A phenylalanine on a β-strand stood at the middle of this site on the ATP synthase epsilon chain from Bifidobacteriaceae, with aliphatic side chains around it and charged ones at the rim. The starting design, a 93-residue minibinder, laid its first and third helices across that surface. All the structures and outcomes described here were computed, and none was measured in an experiment.

Target sequence, possibly a single domain of the protein: MVDKQVKTLRVSVVAARHPVWEGEAKFVVIPSVNGSMGILPGHEAVLALIDHGLVKVDDLKGERHVFNVTDGFFSVDSDHITIAVEHSCNVDKDGNVLPNANVI

Starting binder: NKEEEKEEKEEEYEKKAFKLLKEEVKDYQEIKKEGDDDFEEEYEKAVKKYSKKIDDFLDEVDDENLPELRRMVFEYFKILNKTFSSQFKRVKQ

Predicted complex (target, then binder):
């Protein structure tokens, strides 16, 4: 009905060689070395480094996915977001780190 | 021991790959931050520099043993260059 009016982001979060999360999102927060950046559809092209912090992805159903990441970079271009980090672990909605981090 | 040795080699090459890709991002960010009228020439120099470094890294990495790592590095290198080029094209308009 109104989904044609909603612009979205295509997001890929990868830890080393392994995908952590892929999907469409309404909004993404990325922990740049210069501070957290909020990304909406239509955002200008950006390249930056990630030291550490929380990546937050708001999907189309309104659910927020949170990843604690370290050491990487990200790219935003034409509504495509690639987040590539050396280490990632999932956190619950309260920010607690899950025991089975995706470190390989 | 063989399984441990293989995993250590993979981790070593992964660390080297990320170090190289992060260096590329850092250099591109410095070129953009300076905002010089000559940044197109600086961009082309940087692309040549990292194309050479990536080629050297891929020659070092055995294709039969680490094909996924080679694909990852090549894919990310292309993504970084495309995105940096997009930033450059917007400045020209």

Every mutation was made in the binder, and each mutant was compared with the parent sequence, meaning the best design up to that point.

The first mutant combined p.Glu10Phe and p.Val25Ser, both in helix 1. Glu10 had formed a salt bridge with target Arg17, while Val25 had rested against target Leu47, Ala48, Leu49 and Phe73. The pair was predicted to impair binding severely, and no reliable binding mode emerged. A small hydroxyl side chain is a poor match for such a nonpolar patch, which made Ser25 a plausible cause, though Phe10 could not be excluded.

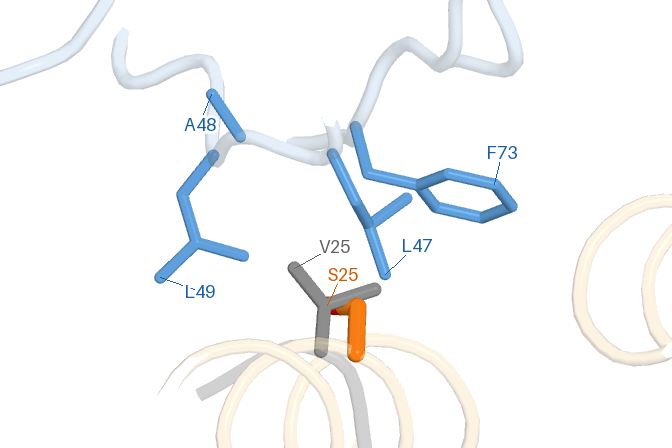
The p.Val25Ser mutation beside target Leu47, Ala48, Leu49 and Phe73, with the old side chain gray, the new one orange and target residues blue. In every panel, a dashed line is a polar contact in that particular model; the description keeps to bonds found in a majority of the models.

Next came p.Leu21Phe, at a helix 1 residue touching target Phe73, and p.Ser86Gly, at a helix 3 residue hydrogen-bonded to target Asp77. The modelled interface deteriorated. Phe21 still met the target's ring and binder Lys22 gained a salt bridge to target Asp71, but Gly86 made no lasting contact. Glycine's low helix propensity or the bulk of Phe21 may have been responsible.

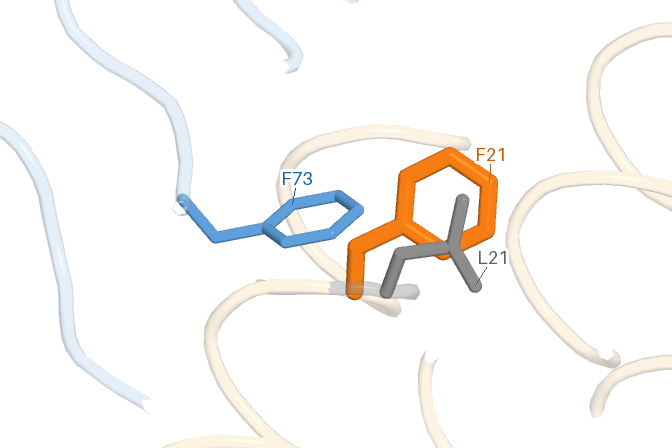
The p.Leu21Phe mutation next to target Phe73.

In another mutant, p.Leu21Val shortened that same neighbor of target Phe73. It came with p.Met72Lys and p.Lys82Arg in helix 3, where Met72 had lain against target Arg17 and Lys82 had paired with target Asp77. These were expected to reduce affinity. Val21 kept its contact, Lys72 hydrogen-bonded to the backbone of target Ala16, and Arg82 only grazed the aspartate. Bringing a positive charge near the target's arginine and losing an ion pair could both have contributed.

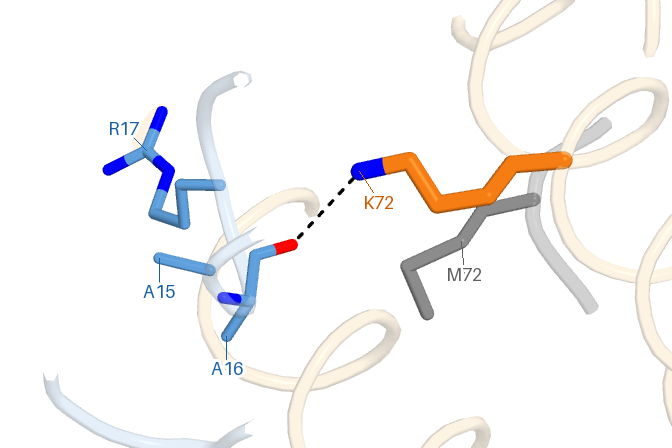
The p.Met72Lys mutation near target Ala15, Ala16 and Arg17.

The mutations p.Glu14Asp, p.Leu69Phe and p.Lys82Leu were tried together. Glu14 in helix 1 had both packed and formed a salt bridge with target Arg17, Leu69 in helix 3 had no stable partner, and Lys82 had bridged to target Asp77. This set was computed to be strongly unfavorable. Asp14 kept the salt bridge and Phe69 reached the same arginine, but Leu82 could not pair with the aspartate. Binder Phe18 and Thr83 also lost touch with target Phe73 and Asp77, respectively. These shifts did not readily explain so large a decline.

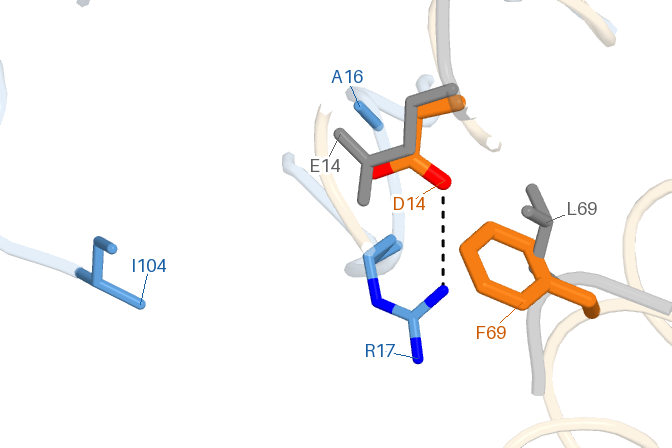
The p.Glu14Asp and p.Leu69Phe mutations with target Ala16, Arg17 and Ile104.

Binder Phe18, in helix 1, had spread across target Ala16, Phe73, Ala84, Val85 and Glu86. It was replaced by p.Phe18Ser, alongside p.Lys26Ala and p.Phe84Trp at residues that only brushed target Leu49 and Leu47, respectively. The result was predicted to be highly damaging, leaving the binder's placement uncertain. Removing the Phe18 ring probably left a broad stretch of the target uncovered, although the larger Trp84 might also have interfered.

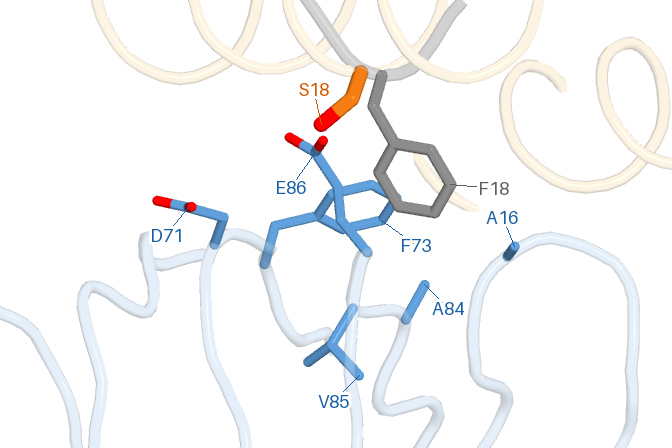
The p.Phe18Ser mutation, overlaid on the earlier design's pose, with target Ala16, Phe73, Ala84, Val85 and Glu86.

With p.Lys26Ile and p.Glu68Trp, hydrophobic side chains replaced two charged ones. Lys26 in helix 1 had hardly reached target Leu49, and Glu68 in helix 3 had no persistent contact. Predicted affinity was essentially unchanged, so the parent sequence stayed. Ile26 settled against target Leu49 and Trp68 against target Ala16 and Arg17, suggesting that extra packing at the margins was worth little.

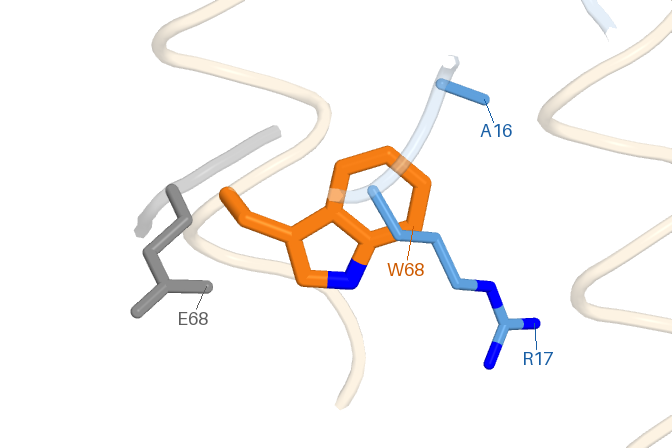
The p.Glu68Trp mutation beside target Ala16 and Arg17.

The following mutant carried p.Lys22Arg, p.Asp36Pro and p.Gln87Glu. Lys22 had touched target Leu49 and Gly72 and paired with target Glu86. Asp36 lay in a loop without a target partner, and Gln87 in helix 3 had hydrogen-bonded to the backbone of target Ala45. The changes were predicted to be tolerated, but were not adopted. Arg22 switched its salt bridge to target Asp51 and hydrogen-bonded to the backbone of target Ile50 and Gly72. Glu87 packed against target Ala45 and Val46 but lost the hydrogen bond, having no side-chain donor. Gains and losses may have cancelled.

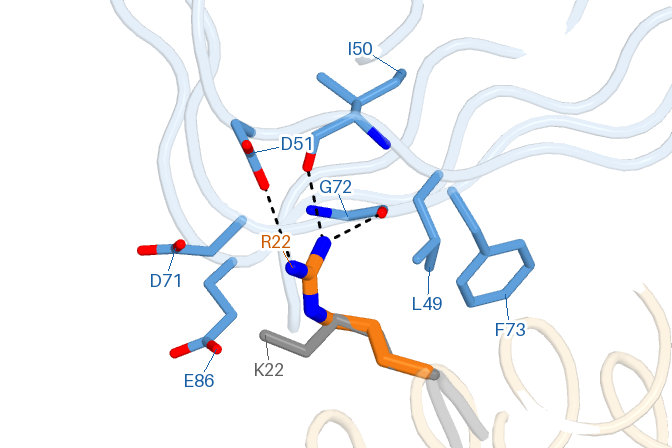
The p.Lys22Arg mutation among target Leu49, Ile50, Asp51, Asp71, Gly72 and Glu86.

Two conservative mutations in helix 3, p.Leu80Ile and p.Gln87Asn, altered a contact with target Phe73 and the hydrogen bond to target Ala45. The modelled interface held about level, and neither was kept. Ile80 touched both Leu47 and Phe73 of the target, while the shorter Asn87 retained only its packing on the alanine. A similar aliphatic residue apparently sufficed at position 80, and the hydrogen bond seemed dispensable.

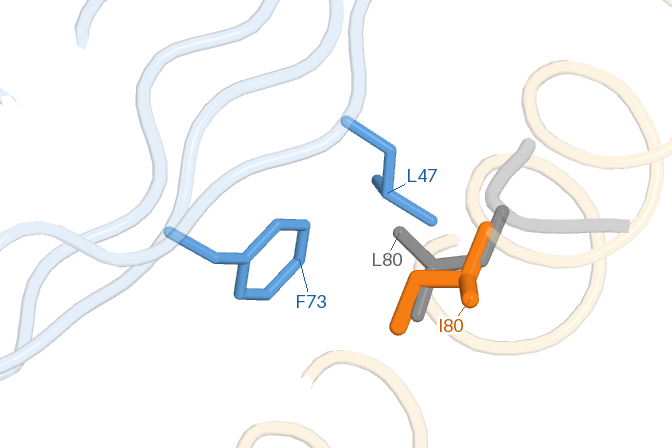
The p.Leu80Ile mutation against target Leu47 and Phe73.

Adjacent helix 3 residues were changed by p.Ile79Phe and p.Leu80Glu, the isoleucine having leaned on target Thr82 and the leucine on target Phe73. Affinity was expected to fall sharply, and the complex could not be modelled with confidence. Burying a carboxylate beside an aromatic ring is costly, so Glu80 was a likely offender, with crowding by Phe79 also possible.

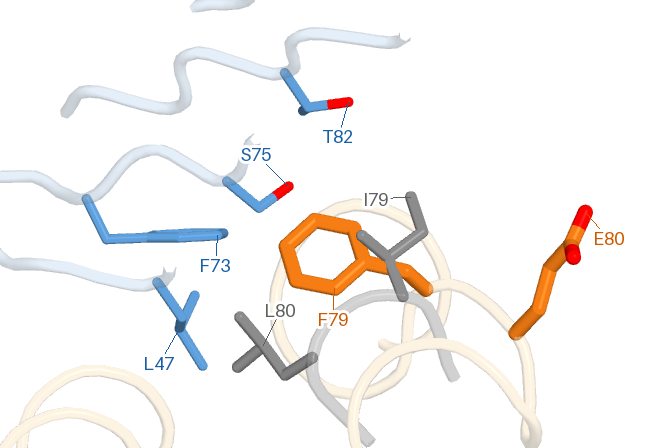
The p.Ile79Phe and p.Leu80Glu mutations near target Leu47, Phe73, Ser75 and Thr82.

The set p.Glu8Arg, p.Ser86Arg and p.Lys89Glu reversed two charges that had no steady target partner and replaced the serine bonded to target Asp77. It was computed to be neutral and was set aside. Arg86 formed a salt bridge with that aspartate and a hydrogen bond with target Ser78, while Arg8 and Glu89 stayed unengaged. The complementary charge fitted, but solvent exposure may have limited its value.

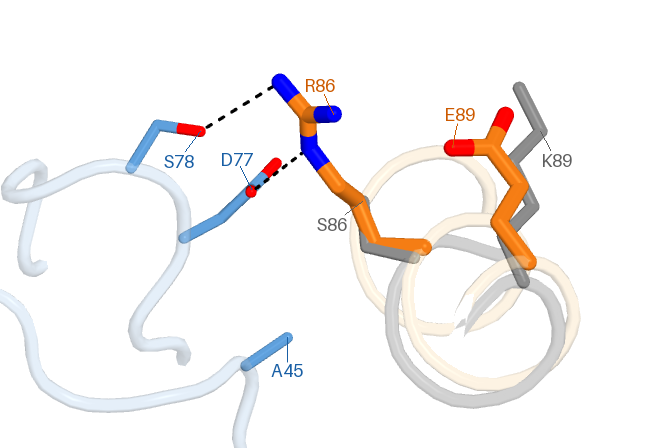
The p.Ser86Arg and p.Lys89Glu mutations with target Ala45, Asp77 and Ser78.

Helix 3 then received p.Glu68Arg, p.Thr83Ser and p.Gln87Tyr. Glu68 had been free of the target, Thr83 had packed against target Leu47 and Asp77 while hydrogen-bonding to target Ser75, and Gln87 had bonded to target Ala45. The combination was predicted to impair binding. Ser83 kept only the hydrogen bond, Tyr87 had no lasting contact, and Arg68 just reached the like-charged target Arg17. Binder Phe18 also lost target Phe73 and Ala84. Thinner packing and charge repulsion were both reasonable explanations.

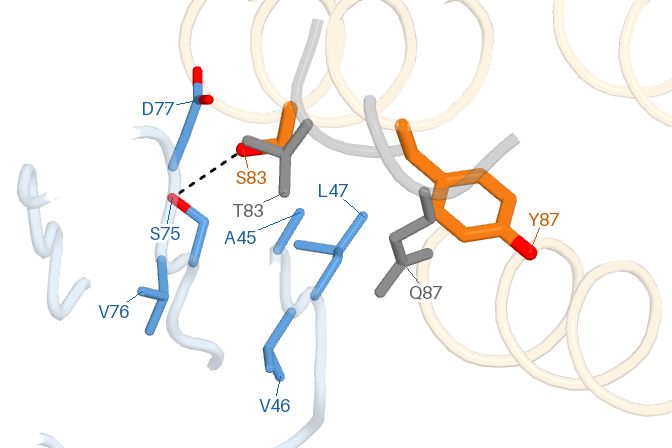
The p.Thr83Ser and p.Gln87Tyr mutations facing target Ala45, Val46, Leu47, Ser75 and Asp77.

Thr83 and Gln87, with those same original contacts, were changed again by p.Thr83His and p.Gln87Lys, joined by p.Arg90His at a salt bridge to target Glu44. Little change in binding was predicted, and the parent sequence stood. His83 preserved the bond to target Ser75 and packed against target Ala45, Val46 and Leu47, whereas Lys87 and His90 disengaged. Unlike serine, histidine supplied both bulk and a polar group, perhaps offsetting the losses further along the helix.

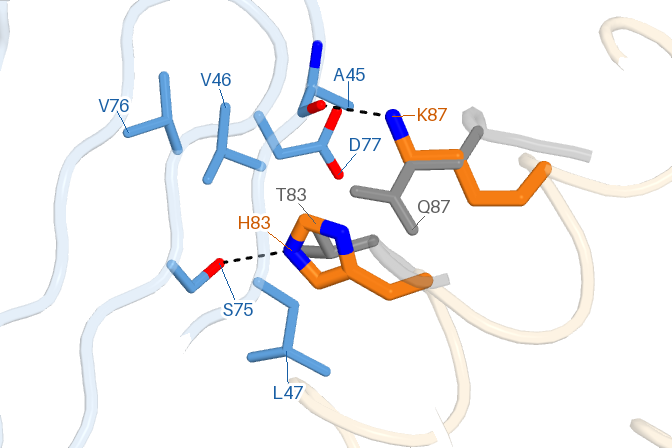
The p.Thr83His and p.Gln87Lys mutations facing target Ala45, Val46, Leu47, Ser75 and Asp77.

The mutation p.Val25Trp enlarged the residue seated on target Leu47, Ala48, Leu49 and Phe73. With it came p.Ile79Ser and p.Lys82Asn, at the contacts with target Thr82 and Asp77. The modelled interface deteriorated drastically, with no dependable arrangement of the two chains. An indole may simply not have fitted where valine had, though the accompanying loss of a nonpolar side chain and a charge clouded that reading.

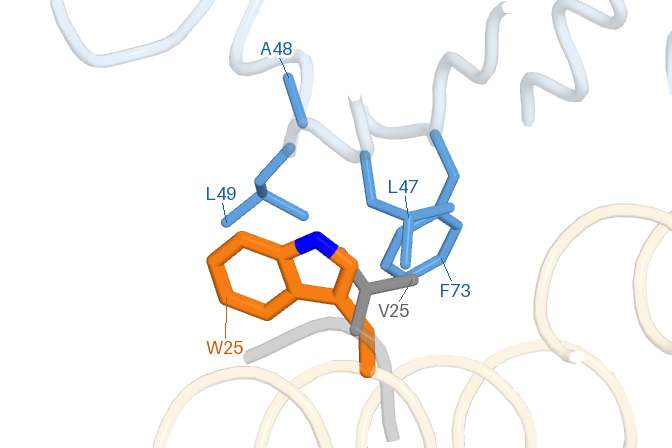
The p.Val25Trp mutation at target Leu47, Ala48, Leu49 and Phe73.

Binder Ala46 in helix 2 and Leu66 in helix 3, neither in regular contact with the target, were changed by p.Ala46Leu and p.Leu66Arg, while p.Ser86Lys replaced the hydrogen-bond partner of target Asp77. This mutant was computed to be unfavorable. Lys86 lay against the aspartate without forming a salt bridge, and binder Lys82 lost its own bridge to it. Leu46 and Arg66 remained away from the target, but might have disturbed the packing of the binder's helices.

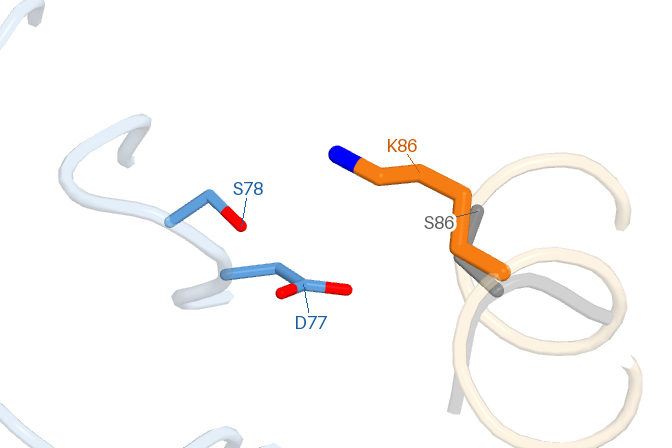
The p.Ser86Lys mutation near target Asp77 and Ser78, with the old binder overlaid on the new pose.

The mutation p.Lys22Arg returned, this time with p.Tyr76Phe. Lys22 had contacted target Leu49, Gly72 and Glu86, and Tyr76 in helix 3 had covered target Phe73 and Ala84. The pair was predicted to improve binding and became the parent sequence. Arg22 again engaged target Asp51 and the backbone of target Ile50 and Gly72, while Phe76 added contacts with target Val14 and Thr82. Shedding the hydroxyl probably suited this largely nonpolar surface. Since the arginine had earlier appeared in a neutral mutant, Phe76 may have mattered, but neither mutation was tested alone.

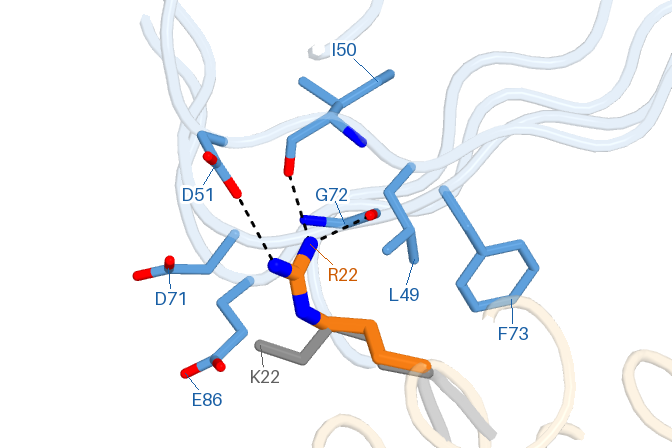
The p.Lys22Arg mutation with target Leu49, Ile50, Asp51, Asp71, Gly72 and Glu86.

On this background, p.Gln29Trp replaced a helix 1 residue hydrogen-bonded to the backbone of target Leu47. It was accompanied by p.Glu68Gln and p.Leu69Asp, where Glu68 now skimmed target Arg17 and Leu69 packed against it. The trio was expected to reduce affinity greatly, and it gave no trustworthy model of the complex. The tryptophan may have crowded the target's strand, or Asp69 may have destabilized helix 3.

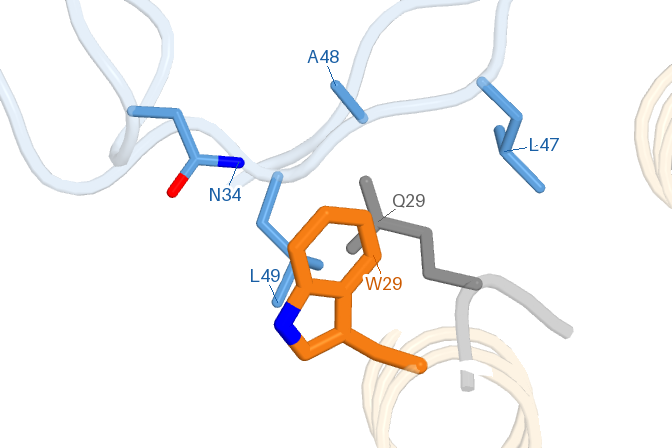
The p.Gln29Trp mutation near target Asn34, Leu47, Ala48 and Leu49.

Another mutant brought together p.Glu10Leu, p.Gln29Asp and p.Ser86Lys. The old residues had supplied a salt bridge to target Arg17 and hydrogen bonds to the target Leu47 backbone and target Asp77, respectively. These mutations were predicted to be advantageous, and all were carried forward. Leu10 packed against the arginine, which gained a salt bridge from binder Glu68, while Asp29 scarcely touched the leucine. This time Lys86 did form a salt bridge with target Asp77, plus a hydrogen bond to target Ser78. Better pairing at both ends of the site probably helped, though the earlier Lys86 mutant suggested that its value depended on context.

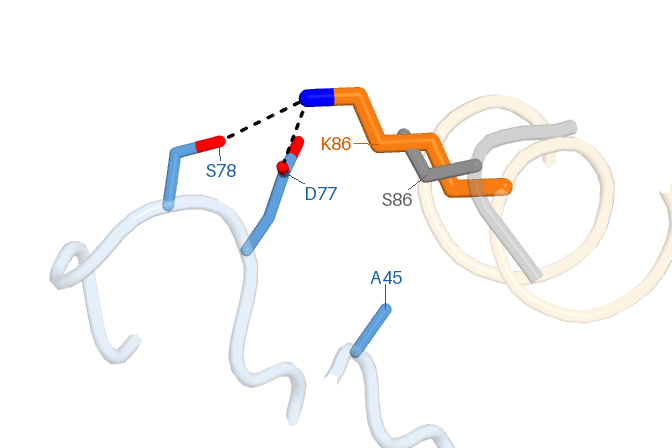
The p.Ser86Lys mutation with target Ala45, Asp77 and Ser78.

The mutation p.Asp37Glu, in a loop clear of the target, was paired with p.Arg90Gln, at the residue packed against and salt-bridged to target Glu44. The computed outcome was about even, leaving the parent sequence in place. Gln90 still touched the glutamate and took over the hydrogen bond to the target Ala45 backbone from binder Gln87. As with His90, the outer salt bridge appeared expendable.

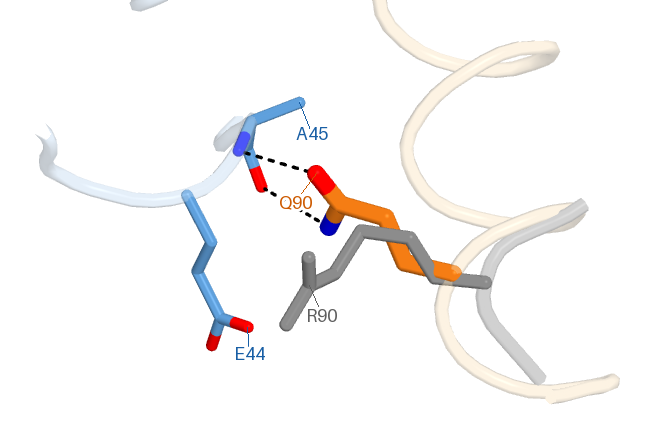
The p.Arg90Gln mutation beside target Glu44 and Ala45.

The mutations p.Val25Thr, p.Glu68Asn and p.Ile79Phe were also combined. Val25 had sat on target Leu47, Ala48, Leu49 and Phe73, Glu68 had paired with target Arg17, and Ile79 had touched target Thr82. The mutant was predicted to be severely damaging to binding and had no well-defined docking position. Threonine matches valine in shape, so its hydroxyl may have been unwelcome in that patch. However, Phe79 had featured in an earlier collapse, and the Glu68 charge was gone too.

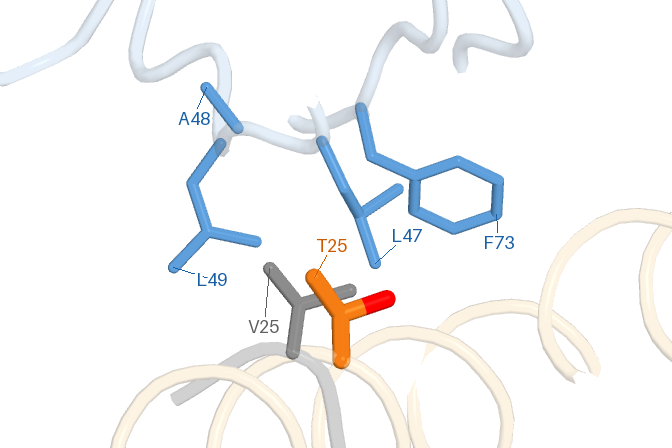
The p.Val25Thr mutation at target Leu47, Ala48, Leu49 and Phe73.

The best design overall carried p.Glu10Leu, p.Lys22Arg, p.Gln29Asp, p.Tyr76Phe and p.Ser86Lys. It was predicted to bind better than the starting design, through a confidently modelled interface.

Final binder: NKEEEKEEKLEEYEKKAFKLLREEVKDYDEIKKEGDDDFEEEYEKAVKKYSKKIDDFLDEVDDENLPELRRMVFEFFKILNKTFSKQFKRVKQ

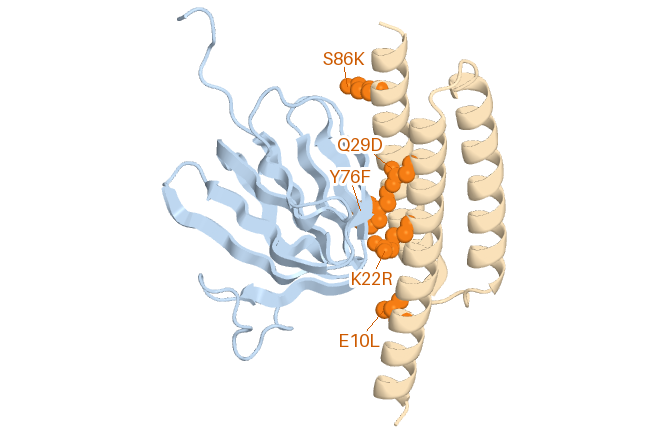
The whole final complex, with the target pale blue, the binder pale orange and side chains that differ from the start shown as orange spheres.

The predictions favored a closely fitted nonpolar center over target Phe73, Leu47, Leu49 and Ala84. On the binder, that meant aromatic rings at Phe18 and Phe76, a small hydrophobic Val25, and aliphatic Leu21, Ile79 and Leu80, with isoleucine tolerated at 80. Binder position 83 did best with threonine or histidine, which could both pack against target Leu47 and hydrogen-bond to target Ser75.

Around that center, the predictions favored complementary charges: binder Glu14 and Glu68 at target Arg17, with Leu10 and Met72 packed alongside; binder Arg22 at target Asp51 and the nearby backbone; and binder Lys82 and Lys86 at target Asp77. Binder positions 87 and 90 were more forgiving. The changes to avoid, each seen only alongside other mutations, were polar or bulky residues at binder position 25, loss of the ring at 18, a charge at 80, replacement of Ile79 or Lys82, tryptophan at 29, and positive charges facing target Arg17.